How do you grip a protein surface where long, flexible, positively charged side chains sit among a few greasy ones? Charges are comfortable in water, and a binder must offer them something better. That was the problem posed by this site on a MarR family transcriptional regulator from Actinomycetes.

The target sequence: MVASGTRSADAEVLIDDFASVLGRTMGWPPMAGRTAGVLMLAEGAMSAQQLQADVGASAGSMSEITRLLITNGVVQRVKAPGARHFVYEWRADAWVGCLEHQLRQTRDLRDLAHRTEANGAALPETQRRRLHDMAGYYDFMVARLTALLEEYRAGL

The starting minibinder, 79 residues long: MAKITVYDDGDVVLEFESDKLSVVVEAKLSKAEPDEDGEFMLVPVTIQTSDPNDFDLKVRKEKLPEFLEELIKILEEES

In silico complex, binder last:
Amino acid sequence: MVASGTRSADAEVLIDDFASVLGRTMGWPPMAGRTAGVLMLAEGAMSAQQLQADVGASAGSMSEITRLLITNGVVQRVKAPGARHFVYEWRADAWVGCLEHQLRQTRDLRDLAHRTEANGAALPETQRRRLHDMAGYYDFMVARLTALLEEYRAGL
Amino acid sequence: MAKITVYDDGDVVLEFESDKLSVVVEAKLSKAEPDEDGEFMLVPVTIQTSDPNDFDLKVRKEKLPEFLEELIKILEEES
Repeated sequence: MVASGTRSADAEVLIDDFASVLGRTMGWPPMAGRTAGVLMLAEGAMSAQQLQADVGASAGSMSEITRLLITNGVVQRVKAPGARHFVYEWRADAWVGCLEHQLRQTRDLRDLAHRTEANGAALPETQRRRLHDMAGYYDFMVARLTALLEEYRAGL
Repeated sequence: MAKITVYDDGDVVLEFESDKLSVVVEAKLSKAEPDEDGEFMLVPVTIQTSDPNDFDLKVRKEKLPEFLEELIKILEEES
């Protein structure tokens, strides 16, 4: 079964592109972008040890990388009954997961904005206006992202 | 539901499963080592959750049953 882990040269080019672009655009470590590409193109779930060997990352780095990818909603960890460890796989609904993550972040920032506005009542008017504008922005964004997620799910 | 499996080498695995959370705890008694002063045997313990949290810690060998029992209690009470 050694050949089951072998990838084509075309797949390696795609994975290199993921590593490069996600590093630049998302601020991800290059190994996180590479791991995302490996899992997206994998035939099945992979263990942390398999990912470490494939990507060239330490155990600690892989723990951080997989947490990043799961938090971003594109990867999940699963465990078979009786297994000692989780395995990792690209989600079938990864882009729903991605949108759900963005919505959670935006809700957290909306909550922060409202809390900060309430706690900043004694600030000068310019600063109070900035906090008010932030709250308005995130109220708008939460509403739009909620509708967008529903629209995307409905189109699937 | 909690399930404990004891392996031939003495390693212990706790599996917990609920609608909201899956947890695997591996206590590697086979890898226990003395602490810095040589007074206690420390067992490496890993905890992985589906939320995706990972914890690595050392637990005194004689405290391991209490540790696992308390963890089961906490996990079951999360409802």

The binder's strands lay against a target loop running from Lys79 to Phe86, and also reached the target's Arg77 on a strand and its helical Ser63, Arg67 and Ile70. Every structure and change in binding I describe was computed, not measured. Each candidate carried mutations in the binder and was compared with the best design so far, the incumbent.

We began with Ser50→Asp, at a loop serine that only grazed the target's Arg77 and Phe86. Now, when it came to this mutation, predicted binding got worse, and the starting design stayed. The candidate could not be placed reliably on the target, so no contacts explained the loss.

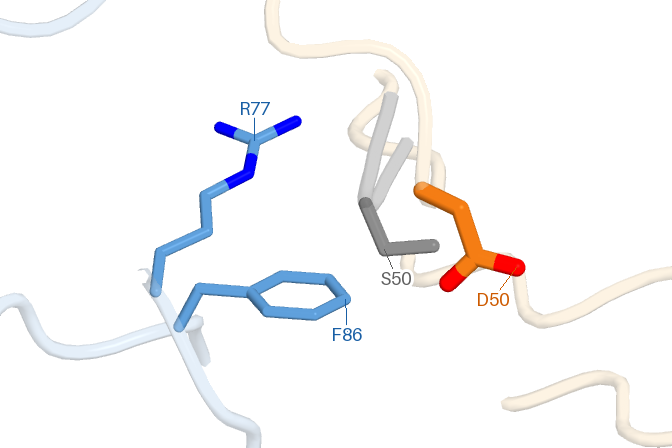
Ser50→Asp near the target's Arg77 and Phe86, with the old side chain gray, the new one orange and target residues blue. Throughout, dashed lines are the polar contacts of just the one model drawn; the discussion ignores those that don't recur across predictions.

Next came Gln48→Glu, on the fourth strand, where glutamine rested on the target's Phe86. Once it was introduced, the computed verdict was improvement, and we had a new incumbent. Glutamate packed against the target's His85 and Phe86, hydrogen-bonding to the histidine and the Phe86 backbone. Probably the second accepting oxygen suited these donors better than the similarly sized amide could.

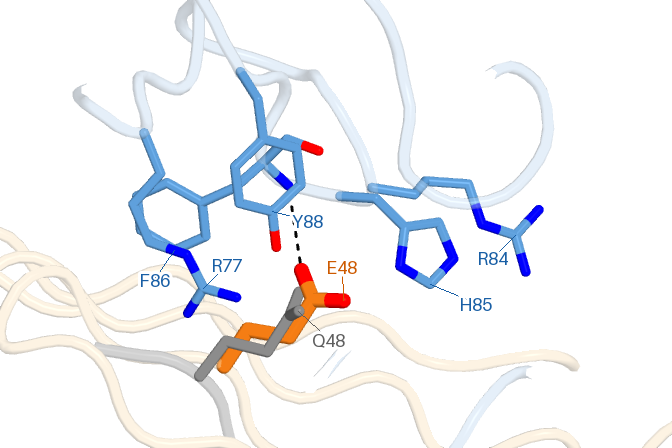
Gln48→Glu among the target's Arg77, Arg84, His85 and Phe86.

In Glu15→Asp/Pro52→Gly/Asn53→Arg, the old glutamate had paired with the target's Lys79 and bonded to its Gly82 backbone. The proline had lain against target Arg67, Ile70 and Arg77, and the asparagine had made a backbone hydrogen bond to Arg77. Predicted binding verdict: improved, and all three were carried forward.

Asp15 kept both polar links, and the binder's Glu17 also paired with Lys79. Gly52 gave up most of the proline's contact, while Arg53 kept the backbone bond and leaned on Arg67 despite their like charges. I could not credit any one mutation.

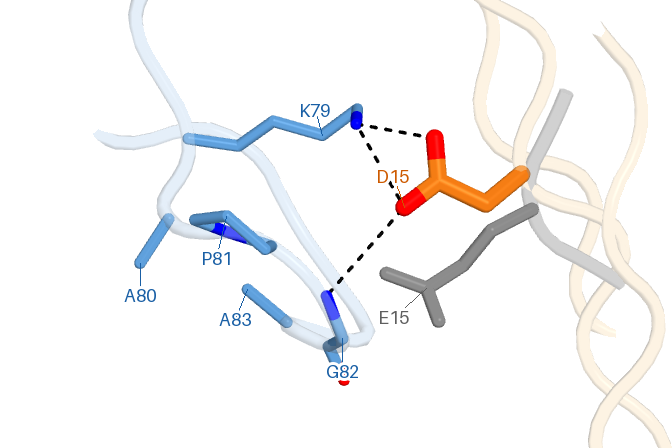
Glu15→Asp beside the target loop from Lys79 to Ala83.

Val13→Leu/Asp15→Phe/Arg53→Thr changed a valine lying on the target's Arg84, the aspartate paired with its Lys79, and the arginine touching its Arg67 and Arg77. This binder was a far weaker predicted hit than the incumbent. Leu13 still met Arg84, but Phe15 offered Lys79 only packing, and Thr53 scarcely reached its partners. With the binder's Glu17 also disengaged, Lys79 lost both salt bridges, plausibly part of the cost.

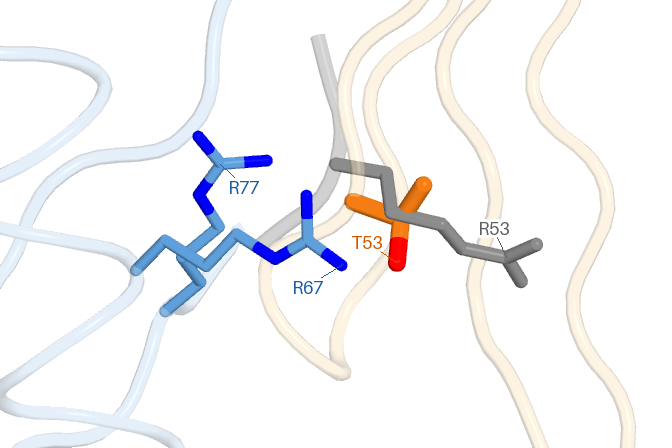
Arg53→Thr with the target's Arg67 and Arg77.

Tyr7→Glu replaced a first-strand tyrosine that lay against the target's Arg84 and hydrogen-bonded to its Gly82 backbone. My comment on this one: it seemed to hurt predicted binding. Glu7 and the binder's Asp9 both formed salt bridges with Arg84, but the Gly82 bond was gone. Extra ion pairs apparently could not replace the ring and its hydroxyl.

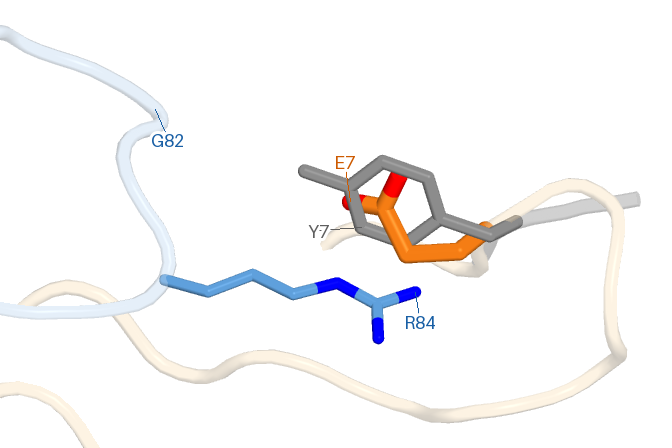
Tyr7→Glu with the target's Gly82 and Arg84.

Asp15→Arg again changed the partner of the target's Lys79 and Gly82. The way I saw it, this was a large loss for modelled binding. No dependable arrangement of the complex emerged, though turning a lysine's negative partner positive would be expected to cause repulsion.

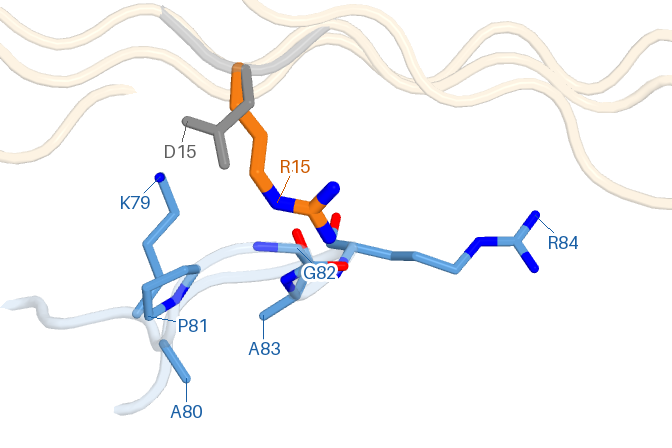
Asp15→Arg laid onto the earlier design's pose, beside target residues Lys79 to Arg84.

Asp15→Ser/Glu26→Met/Arg53→Leu revisited the partners of target Lys79 and Arg67, along with a third-strand glutamate that paired with target Arg84 and hydrogen-bonded to His85. When it came to this trio, predicted binding got worse. Leu53 preserved the packing and backbone bond, but Ser15 hardly reached Lys79, Met26 supplied only packing, and the binder's Glu48 lost hold of His85. The missing polar links were the likely cost, though I could not apportion it.

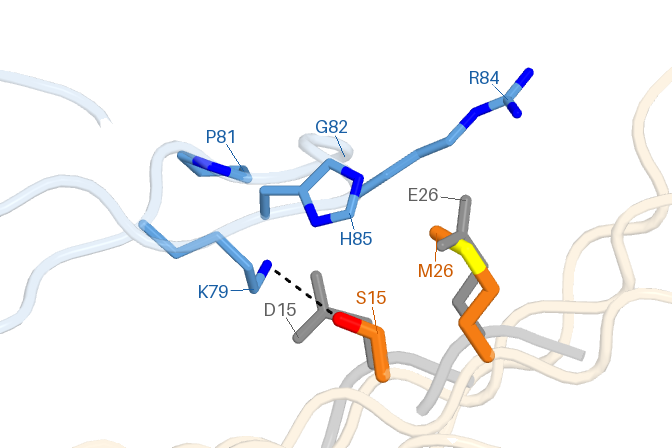
Glu26→Met and Asp15→Ser with the target's Lys79, Gly82, Arg84 and His85.

Then came Val13→Met/Glu17→Ala/Val24→Ile. Val13 had touched the target's Arg84, Glu17 had paired with its Lys79, and Val24 had nestled among its Lys79, Arg84 and Phe86. With these introduced, the computed verdict was impairment. Met13 stayed on Arg84, Ala17 lost contact, and Ile24 traded Arg84 for the target's His85. The binder's Tyr7 and Glu26 both lost hydrogen bonds, perhaps because bulkier neighbours displaced the target loop.

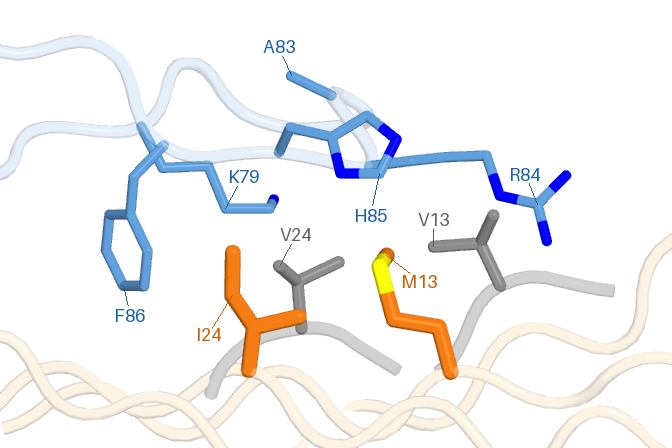
Val24→Ile and Val13→Met against the target's Lys79, Arg84, His85 and Phe86.

Glu26→His changed only the glutamate that bridged the target's Arg84 and His85. Predicted binding verdict: improved, making this the incumbent. Histidine kept the packing on Arg84 and the hydrogen bond to His85, while the binder's Asp9 took up a salt bridge with Arg84. Position 26 apparently needed no negative charge, provided it could still pack and hydrogen-bond.

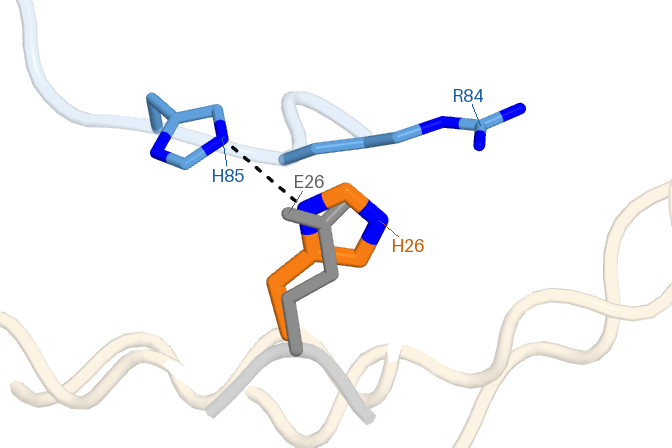
Glu26→His beside the target's Arg84 and His85.

Ser22→Met/Ser50→Asp replaced two serines, on the third strand and in a loop, both now touching the target's Phe86. This binder was a stronger predicted hit than the incumbent, and succeeded it. Both new residues packed on Phe86, and the binder's His26 settled against target His85, although its Glu17 let go of target Lys79.

Remember that Ser50→Asp alone had fared worse. Methionine's greasy chain against an aromatic ring was a tempting explanation, but the binder had also changed elsewhere since then, so neither mutation was isolated.

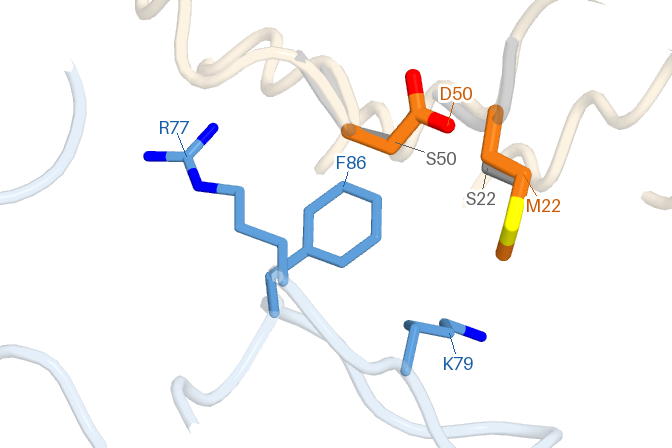
Ser50→Asp and Ser22→Met with the target's Arg77, Lys79 and Phe86.

Tyr7→Gly returned to the tyrosine touching the target's Gly82 and Arg84. As I saw it, this was a heavy loss for predicted binding. The complex had no trustworthy pose. Presumably the ring and hydroxyl were missed again, and glycine may also have loosened the strand.

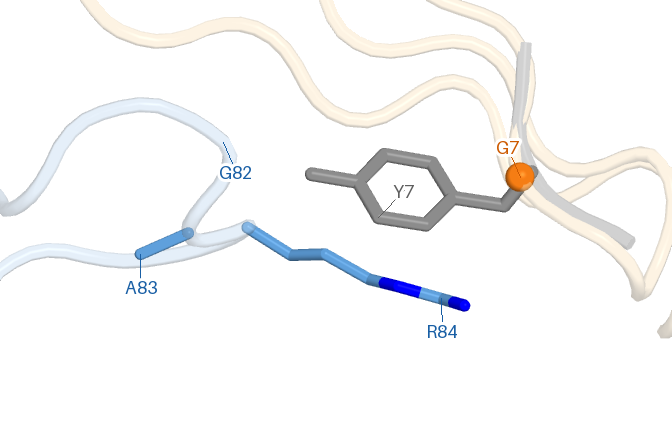
Tyr7→Gly laid onto the earlier design's pose, near the target's Gly82, Ala83 and Arg84.

Met22→Gly changed the methionine resting on the target's Phe86. My comment here: it seemed to hurt modelled binding badly. Glycine scarcely reached the ring, and a restored salt bridge from binder Glu17 to target Lys79 did not compensate. That supported a packing role for methionine, though glycine's flexibility could also have contributed.

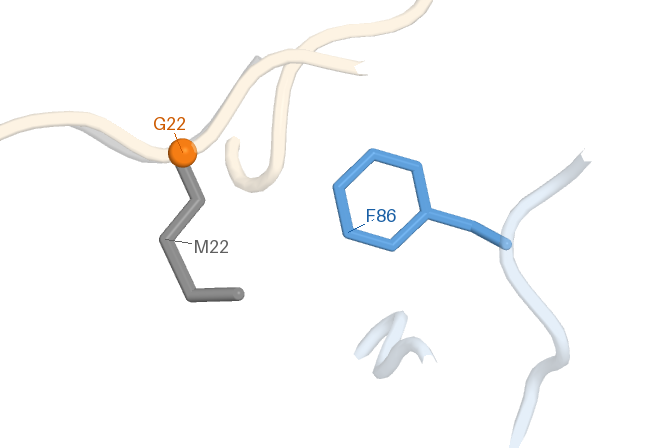
Met22→Gly opposite the target's Phe86.

Met41→Leu altered a loop residue with no lasting target contact. Now, when it came to this mutation, predicted binding stayed about where it was, and the incumbent remained. Leucine made no steady contact either, which probably explained the indifference.

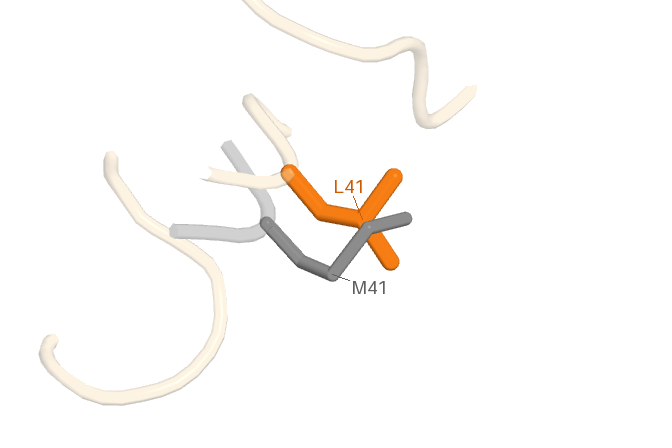
Met41→Leu, with no target residue close enough to be drawn.

Val13→Ile/Thr46→Val changed the valine on the target's Arg84 and a fourth-strand threonine that brushed its His85. With the pair introduced, the computed verdict was severe impairment. Ile13 still touched Arg84, and Val46 had no steady partner. The binder's Asp15 gained a bond to the target's Gly82 backbone, but its His26 and Glu48 both lost theirs to His85. Either mutation might have nudged that network out of alignment.

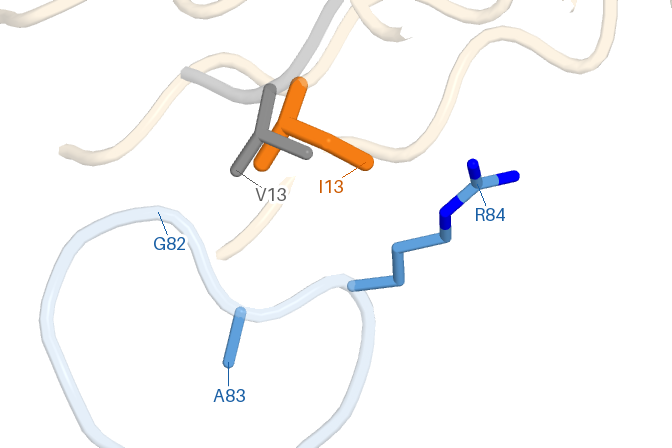
Val13→Ile with the target's Gly82, Ala83 and Arg84.

Asp50→Glu/Asp51→Asn altered two loop aspartates, the first against the target's Phe86, the second just skimming its Arg67 and Ile70. Predicted binding verdict: greatly worsened. Both replacements made only glancing contact. Further along, binder Arg53 lost target Arg67 and Arg77, and binder Asp54 lost target Ser63. I inferred that this loop helped position the fifth strand, so even conservative changes could propagate.

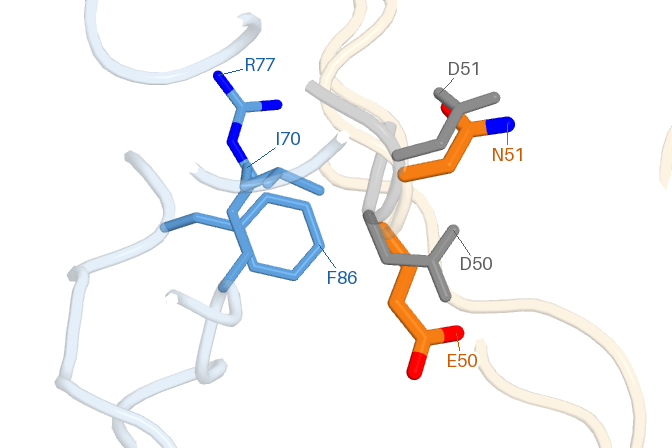
Asp50→Glu/Asp51→Asn near the target's Ile70, Arg77 and Phe86.

Glu48→Lys/Thr49→Ile replaced the glutamate bonded to the target's His85 and Phe86, and a threonine with a backbone hydrogen bond to its Arg77. This binder was a much weaker predicted hit than the incumbent. It could not be positioned with confidence. I suspected lysine, a positive donor replacing an acceptor on an already positive site, but isoleucine might have shared the blame.

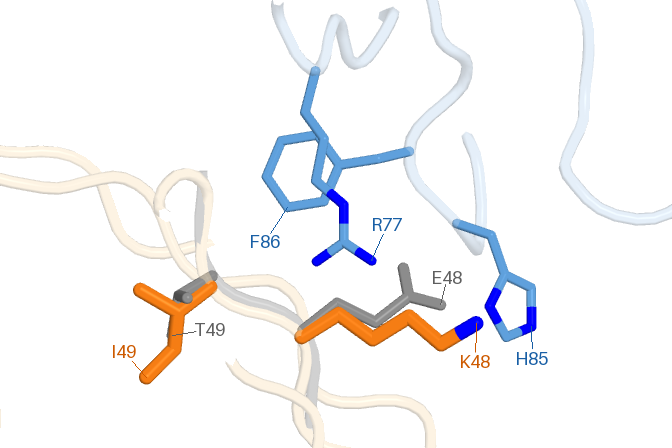
Glu48→Lys/Thr49→Ile laid onto the earlier design's pose, with the target's Arg77, His85 and Phe86.

Val6→Ile concerned a first-strand valine without a steady target partner. My comment: it seemed not to matter for predicted binding, and it was not kept. Isoleucine likewise stayed out of the interface, where its extra carbon presumably had little to influence.

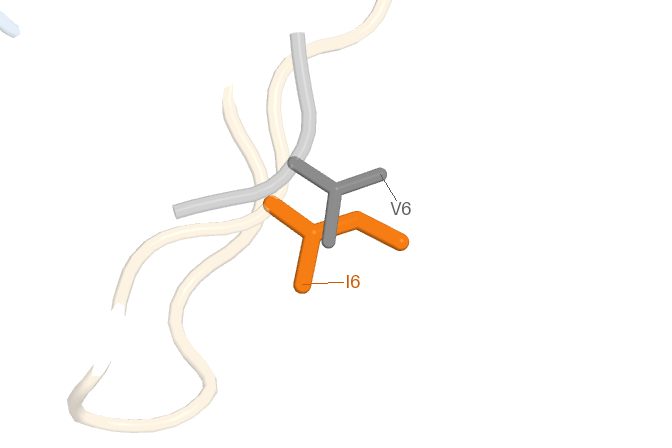
Val6→Ile, with no target residue near enough to show.

Glu48→Leu changed, on its own, the glutamate holding the target's His85 and Phe86. To my eye, this was a large loss for computed binding. Leucine still packed on Phe86 but made neither hydrogen bond, and the binder's Tyr7 and His26 lost theirs too. Packing alone appeared insufficient here, and the carboxylate may have kept the whole target loop aligned.

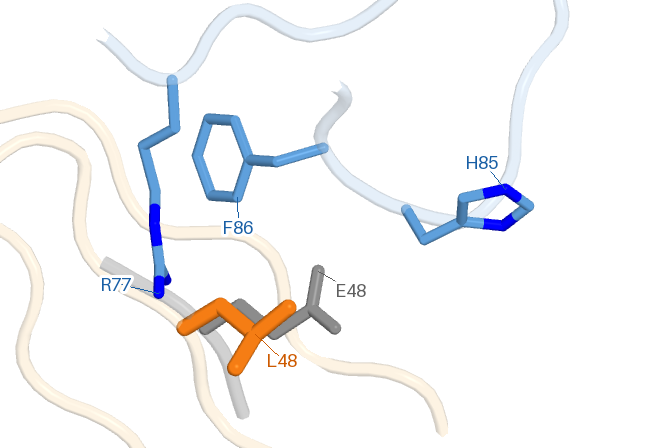
Glu48→Leu beside the target's Arg77, His85 and Phe86.

Gly52→Asp replaced a fifth-strand glycine in faint contact with the target's Ser63, Arg67, Ile70 and Arg77. When it came to this mutation, predicted binding got far worse. Yet aspartate formed salt bridges with both arginines, bonded to the Arg67 backbone and packed on Arg67 and Ile70. Meanwhile, the binder's Arg53 left Arg67, and its His26 stopped packing on target His85. The contacts did not really explain so large a loss; backbone strain or the cost of stripping water from the charge might have contributed.

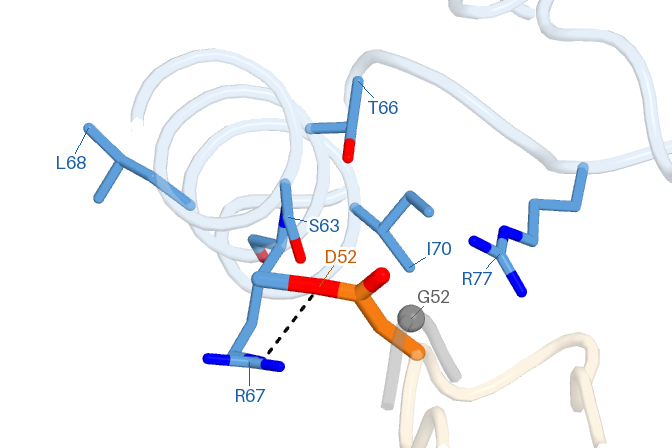
Gly52→Asp among the target's Ser63, Arg67, Ile70 and Arg77.

The best design overall therefore carried Glu15→Asp/Ser22→Met/Glu26→His/Gln48→Glu/Ser50→Asp/Pro52→Gly/Asn53→Arg. It was predicted to bind far better than the starting design, with a confidently modelled interface.

Its sequence: MAKITVYDDGDVVLDFESDKLMVVVHAKLSKAEPDEDGEFMLVPVTIETDDGRDFDLKVRKEKLPEFLEELIKILEEES

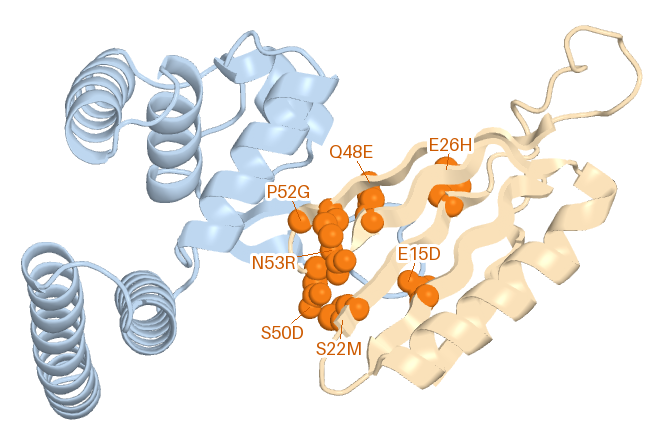
The whole final complex, target pale blue and binder pale orange, with side chains that differ from the start as orange spheres.

So what did this target want? The predictions favored a precise polar fit around its loop. Binder Glu48 gripped target His85 and the Phe86 backbone, supported by a histidine at binder position 26 that both packed and hydrogen-bonded. Binder Tyr7 linked target Gly82 and Arg84, and that arginine was further enclosed by the binder's Asp9, Asp11 and Val13. An acid at position 15 answered the target's Lys79.

Around the target's Phe86, the predictions favored nonpolar packing from the binder's Met22 and Val24, with Asp50 alongside. The target's Arg77 took backbone hydrogen bonds from binder positions 49 and 53 and a salt bridge from Asp54, which also reached target Ser63.

They disfavored a positive charge at binder position 15, leucine at 48, and glycine at 7 or 22. Lysine at 48, larger residues at 13 and a reworked loop at 50 and 51 also fared poorly, though only in combined mutations. And for all the site's positive charge, adding acid was no general recipe: tyrosine beat glutamate at 7, and glycine beat aspartate at 52. In these predictions, a new salt bridge was a poor trade when the surrounding packing or hydrogen bonds gave way.